# Changes to a minibinder against a YokE-like PH domain

The target was a YokE-like PH domain-containing protein from Lachnospiraceae.

Target sequence: MLTEEKLENLILKYDIPYNHNIALARRTTGREWVLPDTLENVKEFEKAEYFYVCFSEQGICIFPALENWNSGEPLVFGWKQITGFEVKKGWFTENDLRLSSGKVRLRLKLVKKMANNSWVRENMIFLDSVNYYRR

Starting binder: MMTDEELFEAIMEEVYNGFSEETIKSILRIAAGVPEDELDAVIADPDRLRAVVRELFDEYIAEEAQ

Folding the sequences together gives this model.
Amino acid sequence: MLTEEKLENLILKYDIPYNHNIALARRTTGREWVLPDTLENVKEFEKAEYFYVCFSEQGICIFPALENWNSGEPLVFGWKQITGFEVKKGWFTENDLRLSSGKVRLRLKLVKKMANNSWVRENMIFLDSVNYYRR
Amino acid sequence: MMTDEELFEAIMEEVYNGFSEETIKSILRIAAGVPEDELDAVIADPDRLRAVVRELFDEYIAEEAQ
């Protein structure tokens, strides 16, 4: 079962305190990601339908959601490494995230609402208010 | 200017004719909480699909009014 506490504990392992700064995301069909050549868990990223995206002053961590909403190891980007970042408003339940860092290209839909998980909406409201920590 | 009802009808046009099935299934499963084994049945029933989207839309509009 996906819970806010599970995700809070997840990002704590990376020295990122929780402050509504995790979004739920899904893969956009038909668009291929370009992942780092050295990524050891590339198959988890390629197979995952959902992701947890953590934003902070340090940058962005993207975790693949696995069976039973578990997590694999993340892709980690510092803001200095990010060459392109855009969040565009989509239709009423999702926003469109595009991210680039060198050769890496990622595209995700950020979920604005999840049934029985009100923290998803609360977190998206917060992230919009701080512009996803991007300046 | 688009009224709320005009906006809802525009969204339904995308649901019927624009969005991919994967997008519709994600909205139903995640945003609306439709059980995985009911997704195909809801998508195949225009009245059920419309009702689910109506509920999500009304909630979205209420949130935007804040």

Every structure and every verdict on binding came from a prediction of the interface, not a measurement.

## Trial 1: F19M+T23D

F19M+T23D was predicted to boost binding over the starting design and became the reference, the design on which further changes were made and judged. In binder helix 2, Thr23 had hydrogen-bonded to target Arg26. The negatively charged Asp23 formed a salt bridge with that arginine and a hydrogen bond to target Thr29. In the preceding loop, Met19 lay against target Trp91, as Phe19 had. The new charge pair was a plausible cause, though neither change was tested alone.

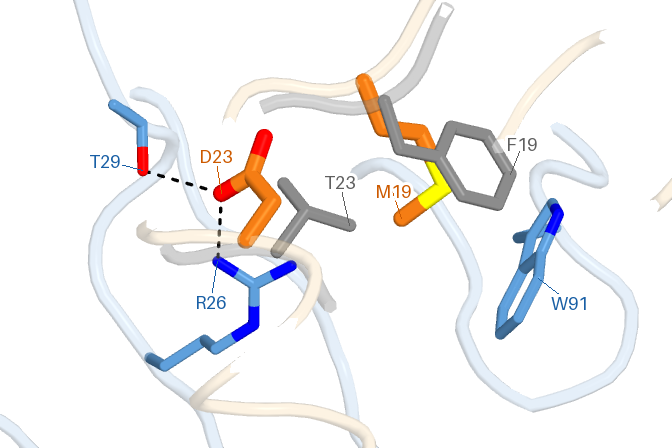
F19M+T23D beside target Arg26, Thr29 and Trp91, with old side chains gray, new ones orange and target residues blue. Only one of the repeated predictions is pictured each time, with dashes for its possible hydrogen bonds; the description keeps to bonds found in a majority of the models.

## Trial 2: Q66E

Q66E was predicted to be neutral and was not kept. Neither glutamine nor glutamate at the binder's C-terminus made lasting contact with the target, so the added charge apparently had no partner.

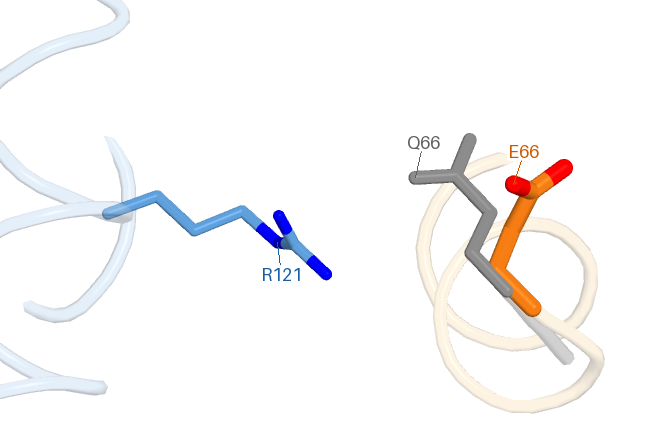
Q66E shown with target Arg121.

## Trial 3: D23E+I27V

With D23E+I27V, the design was about as likely to bind, by the model, and the reference stayed. The longer Glu23 gave up the salt bridge to target Arg26 and rested against target Thr29, still hydrogen-bonding to it. One helical turn along, Val27 touched target Trp91 but no longer reached target Glu94 as Ile27 had. Neither lost contact seemed essential, at least while position 23 stayed acidic.

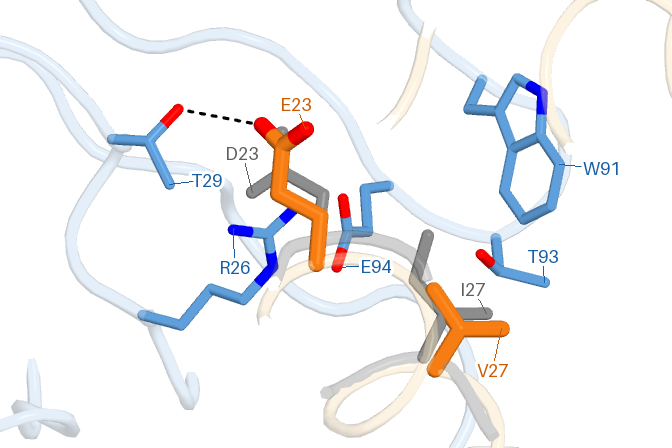
D23E+I27V with target Arg26, Thr29, Trp91 and Glu94.

## Trial 4: S26A

S26A was predicted to be beneficial and was carried into the reference. In binder helix 2, Ser26 had touched target Arg26 and hydrogen-bonded to target Tyr50. Alanine kept only the first contact, while binder Ile30 gained one with target Val111. Alanine favors helices and has no hydroxyl to strip of water, which may have outweighed the lost hydrogen bond.

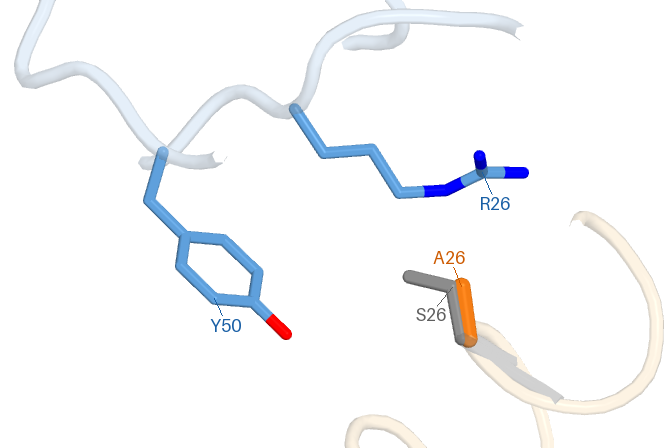
S26A next to target Arg26 and Tyr50.

## Trial 5: I11T+E59Q

The prediction for I11T+E59Q was neutral, leaving the reference in place. In binder helix 1, Thr11 met target Trp91 and Phe92 just as isoleucine had. In helix 4, Gln59 replaced the salt bridge to target Lys113 with a hydrogen bond. Both positions kept their partners, which probably explained the tolerance.

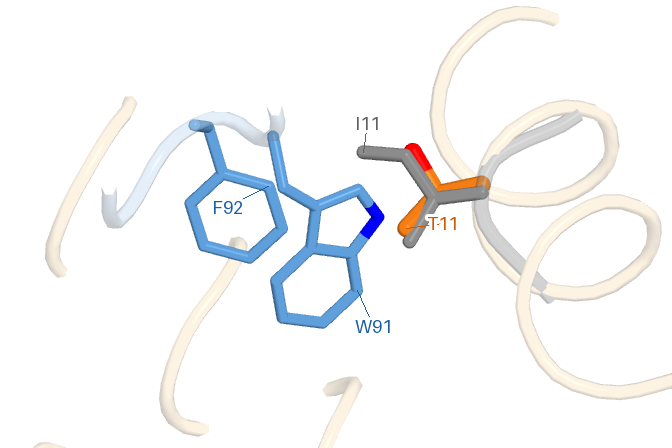
I11T against target Trp91 and Phe92.

## Trial 6: D23T+E63D

D23T+E63D was predicted to diminish binding greatly and was dropped. Binder Thr23 lost the salt bridge to target Arg26 and only grazed it. In helix 4, Glu63 had paired with both Lys113 and Arg121 of the target, whereas the shorter Asp63 reached only Arg121. Charge pairing thus suffered at separate sites, and either loss could have mattered.

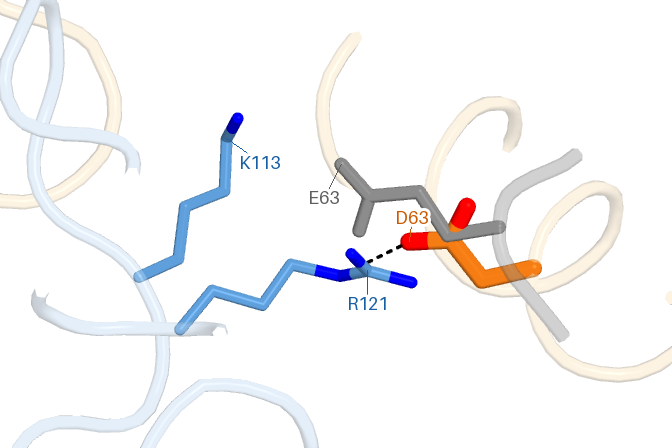
E63D with target Lys113 and Arg121.

## Trial 7: L56S

L56S made the design far less likely to bind, by the model, and was discarded. Leu56 in binder helix 4 had nestled against target Phe92 and Lys113. With serine there, the binder could not be placed reliably on the target. This single change suggested that the leucine was a hydrophobic anchor that a small polar group could not replace.

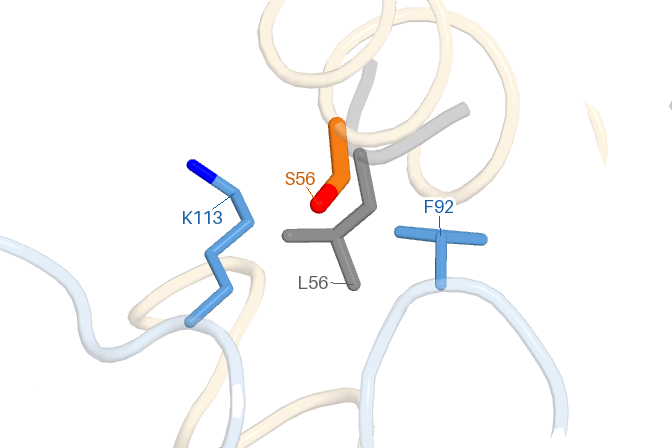
L56S shown with target Phe92 and Lys113.

## Trial 8: D23W+I27N

D23W+I27N was predicted to be deleterious, so the reference stood. Binder Trp23 traded the salt bridge with target Arg26 for a hydrogen bond to target Glu94. Binder Asn27 stayed against target Trp91 and hydrogen-bonded to target Thr93 and Glu94. The new bonds apparently did not repay the loss of the charge, the isoleucine's nonpolar surface, or both.

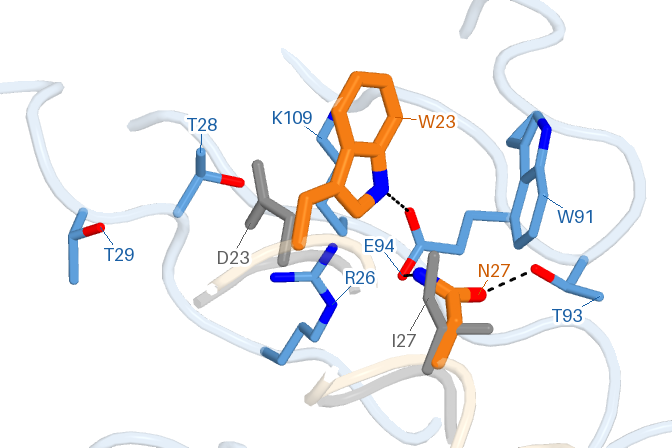
D23W+I27N among target Arg26, Trp91, Thr93 and Glu94.

## Trial 9: A32L+F57V

A32L+F57V left predicted binding about the same and was not adopted. Position 32 in binder helix 2 only brushed target Ala115, whether as alanine or leucine, so the extra bulk found little use. In helix 4, Val57 sat against target Phe92, which Phe57 had only skimmed, but this brought no evident benefit.

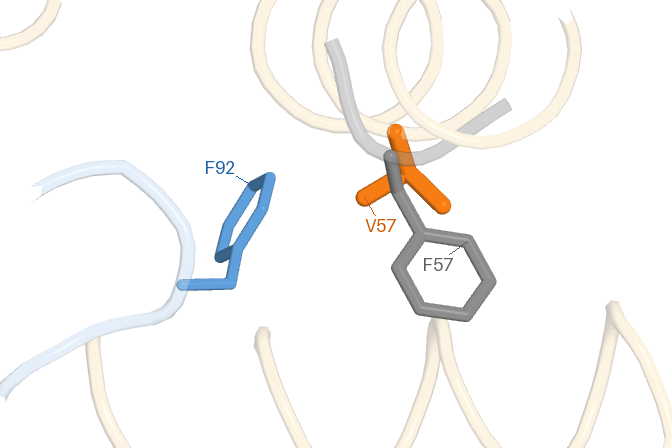
F57V beside target Phe92.

## Trial 10: A10D+I11A

A10D+I11A was predicted to boost binding greatly and gave the new reference. In binder helix 1, Ala11 kept the isoleucine's contacts with target Trp91 and Phe92, and its backbone gained a hydrogen bond to Trp91. Binder Leu56 now also reached target Trp91 and Thr93, and binder Ile30 reached target Arg26, although binder Glu63 lost some contact with target Arg121.

The smaller side chain may have let the target's aromatic rings settle closer. Position 10 had no lasting target contact before or after, but an indirect contribution from Asp10 could not be excluded.

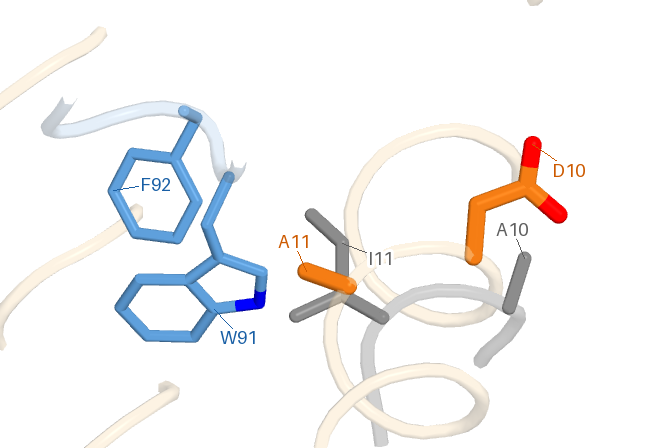
A10D+I11A with target Trp91 and Phe92.

## Trial 11: D23K+A31V

By the model, D23K+A31V was far less likely to bind, and it was set aside. Binder Lys23 replaced the salt bridge with a positive charge close to target Arg26 and Lys109. Further along helix 2, Val31 kept alanine's contacts with target Thr93 and Lys113, while elsewhere binder Ala11 lost its hydrogen bond to target Trp91. Repulsion was the simplest explanation, though crowding by valine remained possible.

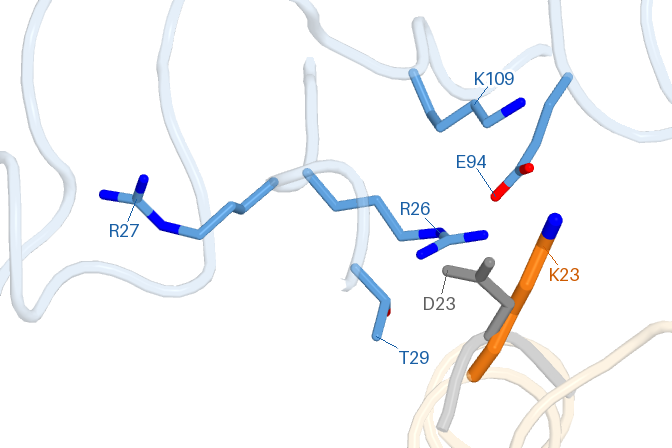
D23K with target Arg26, Thr29 and Lys109.

## Trial 12: V15G

V15G was predicted to be strongly deleterious and was not retained. Val15 in binder helix 1 had supported target Trp91, which glycine hardly touched. Binder Ala11 and Leu56 also lost their packing against that tryptophan. The valine therefore seemed to help form a hydrophobic seat for the ring, and glycine may also have loosened the helix.

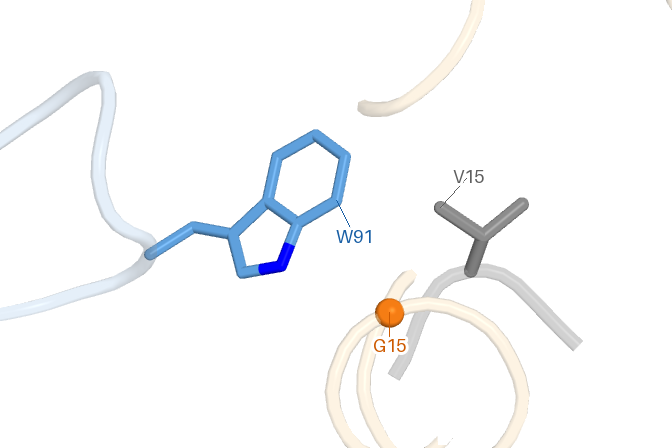
V15G beside target Trp91.

## Trial 13: A11S

A11S came out neutral in the prediction, so the reference kept alanine. Binder Ser11 preserved both the backbone hydrogen bond to target Trp91 and the packing against Trp91 and Phe92. Small size appeared to matter more here than strict hydrophobicity.

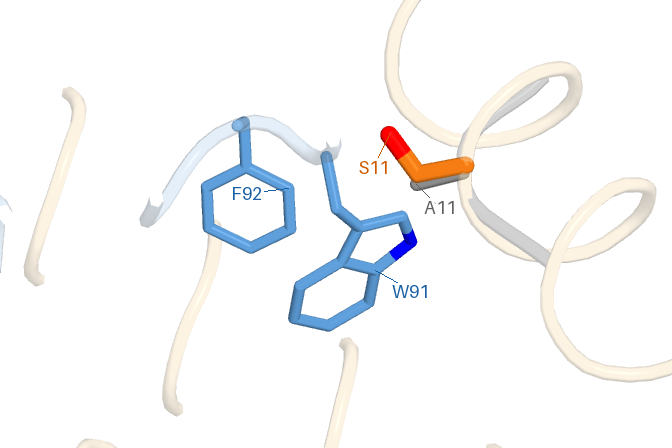
A11S against target Trp91 and Phe92.

## Trial 14: E22D+A31P

E22D+A31P was predicted neither to boost nor to diminish binding, and the reference held. In binder helix 2, the shorter Asp22 largely withdrew from target Thr29, suggesting that this contact was dispensable. Binder Pro31 touched target Thr93 and Lys113 as alanine had. Proline often disrupts helices, but was perhaps tolerated because this one ended just afterward.

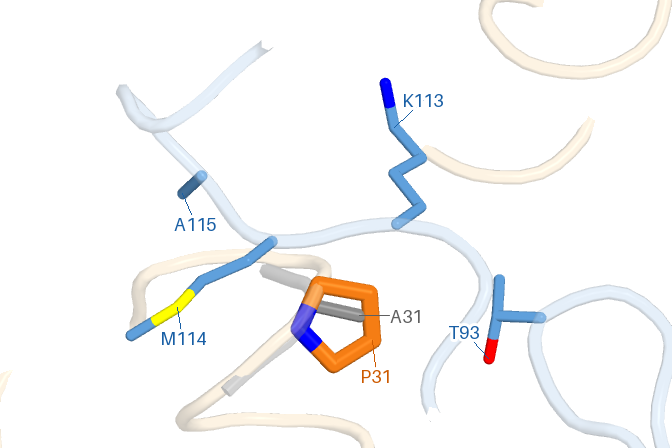
A31P with target Thr93, Lys113, Met114 and Ala115.

## Trial 15: R29E+G33D

R29E+G33D was predicted to diminish binding and was left behind. Arg29 in binder helix 2 had formed a salt bridge with target Glu49 and a hydrogen bond to target Tyr50, and glutamate lost both. In the following loop, Asp33 leaned on target Ala115, which glycine had scarcely met, and hydrogen-bonded to target Asn116. Those gains seemingly failed to offset the charge reversal, although removing a loop glycine could have had its own cost.

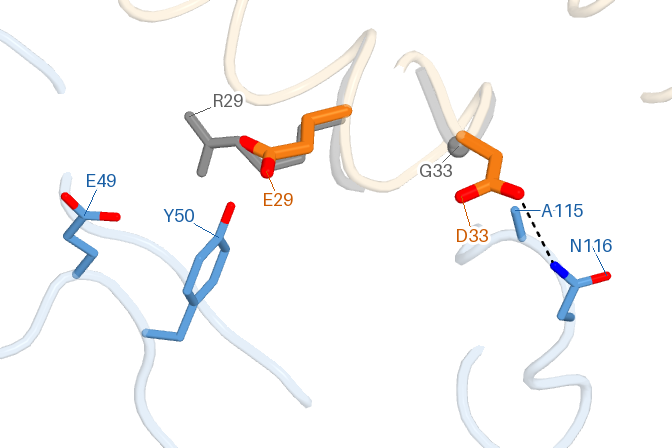
R29E+G33D with target Glu49, Tyr50, Ala115 and Asn116.

## Trial 16: D23A+E64Y

The D23A+E64Y variant was less likely to bind, by the model, and did not replace the reference. Binder Ala23 could not pair with target Arg26. In helix 4, Glu64 had only grazed target Arg121, whereas Tyr64 lay against target Lys112, Arg121 and Ile125 and hydrogen-bonded to the Lys112 backbone. Binder Tyr60, meanwhile, lost its hydrogen bond to the backbone of target Phe92. The result fit a preference for an acid at position 23, but left the tyrosine's own effect unknown.

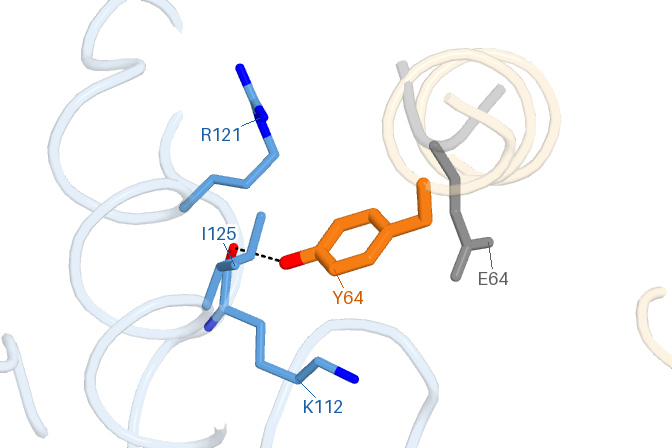
E64Y among target Lys112, Arg121 and Ile125.

## Trial 17: L56R+E63N

L56R+E63N was predicted to be highly deleterious and was not carried forward. No reliable bound arrangement emerged. In the reference, binder Leu56 had fitted among target Trp91, Phe92, Thr93 and Lys113, where a long, positive arginine was probably a poor match. Binder Asn63 also lacked the charge that had paired Glu63 with target Lys113 and Arg121.

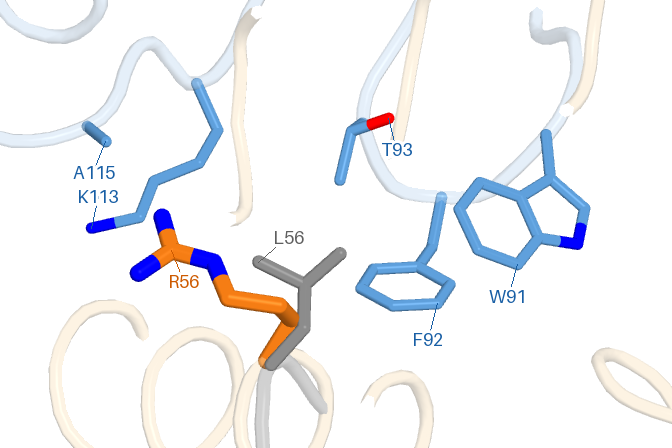
L56R laid onto the reference's pose, with target Trp91, Phe92, Thr93 and Lys113.

## Trial 18: A31S+A32G

For A31S+A32G the predicted effect was neutral, and the reference was unchanged. Binder Ser31 stayed against target Thr93 and exchanged packing on target Lys113 for a hydrogen bond to its backbone. Binder Gly32, like alanine, made only glancing contact with target Ala115. This end of helix 2 appeared to accept various small residues.

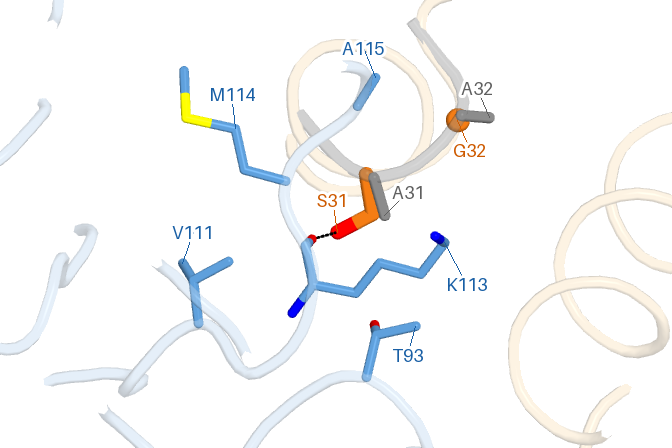
A31S+A32G with target Thr93, Lys113 and Ala115.

## Final design: A10D+I11A+F19M+T23D+S26A

The best design carried the changes from trials 1, 4 and 10. By the model, it was far more likely to bind than the starting binder, and its interface was predicted with confidence.

Final binder: MMTDEELFEDAMEEVYNGMSEEDIKAILRIAAGVPEDELDAVIADPDRLRAVVRELFDEYIAEEAQ

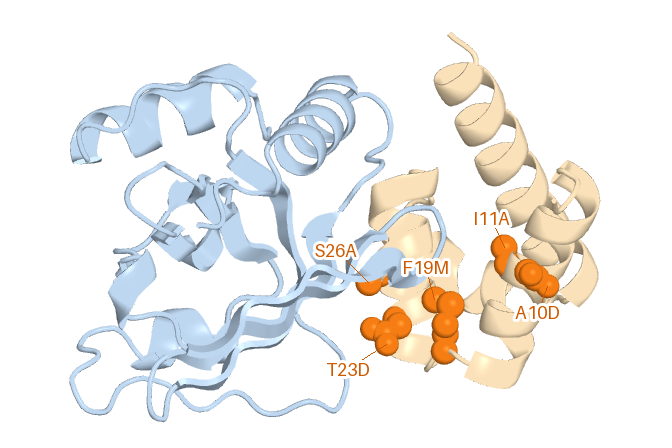
The final complex, with the target pale blue, the binder pale orange and the side chains of A10D+I11A+F19M+T23D+S26A as orange spheres.

## What the predictions favored

The predictions favored a hydrophobic seat for target Trp91 and Phe92. Binder Val15 and Leu56 had the clearest support, since glycine at 15 or serine at 56 alone sharply reduced predicted binding. Binder Met19, Ile27, Val53, Phe57 and Tyr60 lined the same site, and Ile30 met target Tyr50, Val111 and Met114, though their individual contributions were not isolated. Small side chains suited binder position 11 (alanine or serine) and position 26 (alanine).

Around this core, the favored charges complemented the target's: an acid at binder position 23 near target Arg26, arginine at 29 for target Glu49, and glutamate at 63, long enough to reach target Lys113 and Arg121. These preferences were inferred from paired changes.

The predictions argued against stripping the hydrophobic seat, putting a polar or charged residue at 56, and removing or reversing those complementary charges. Extra hydrogen bonds were no dependable substitute for nonpolar packing and matched charge.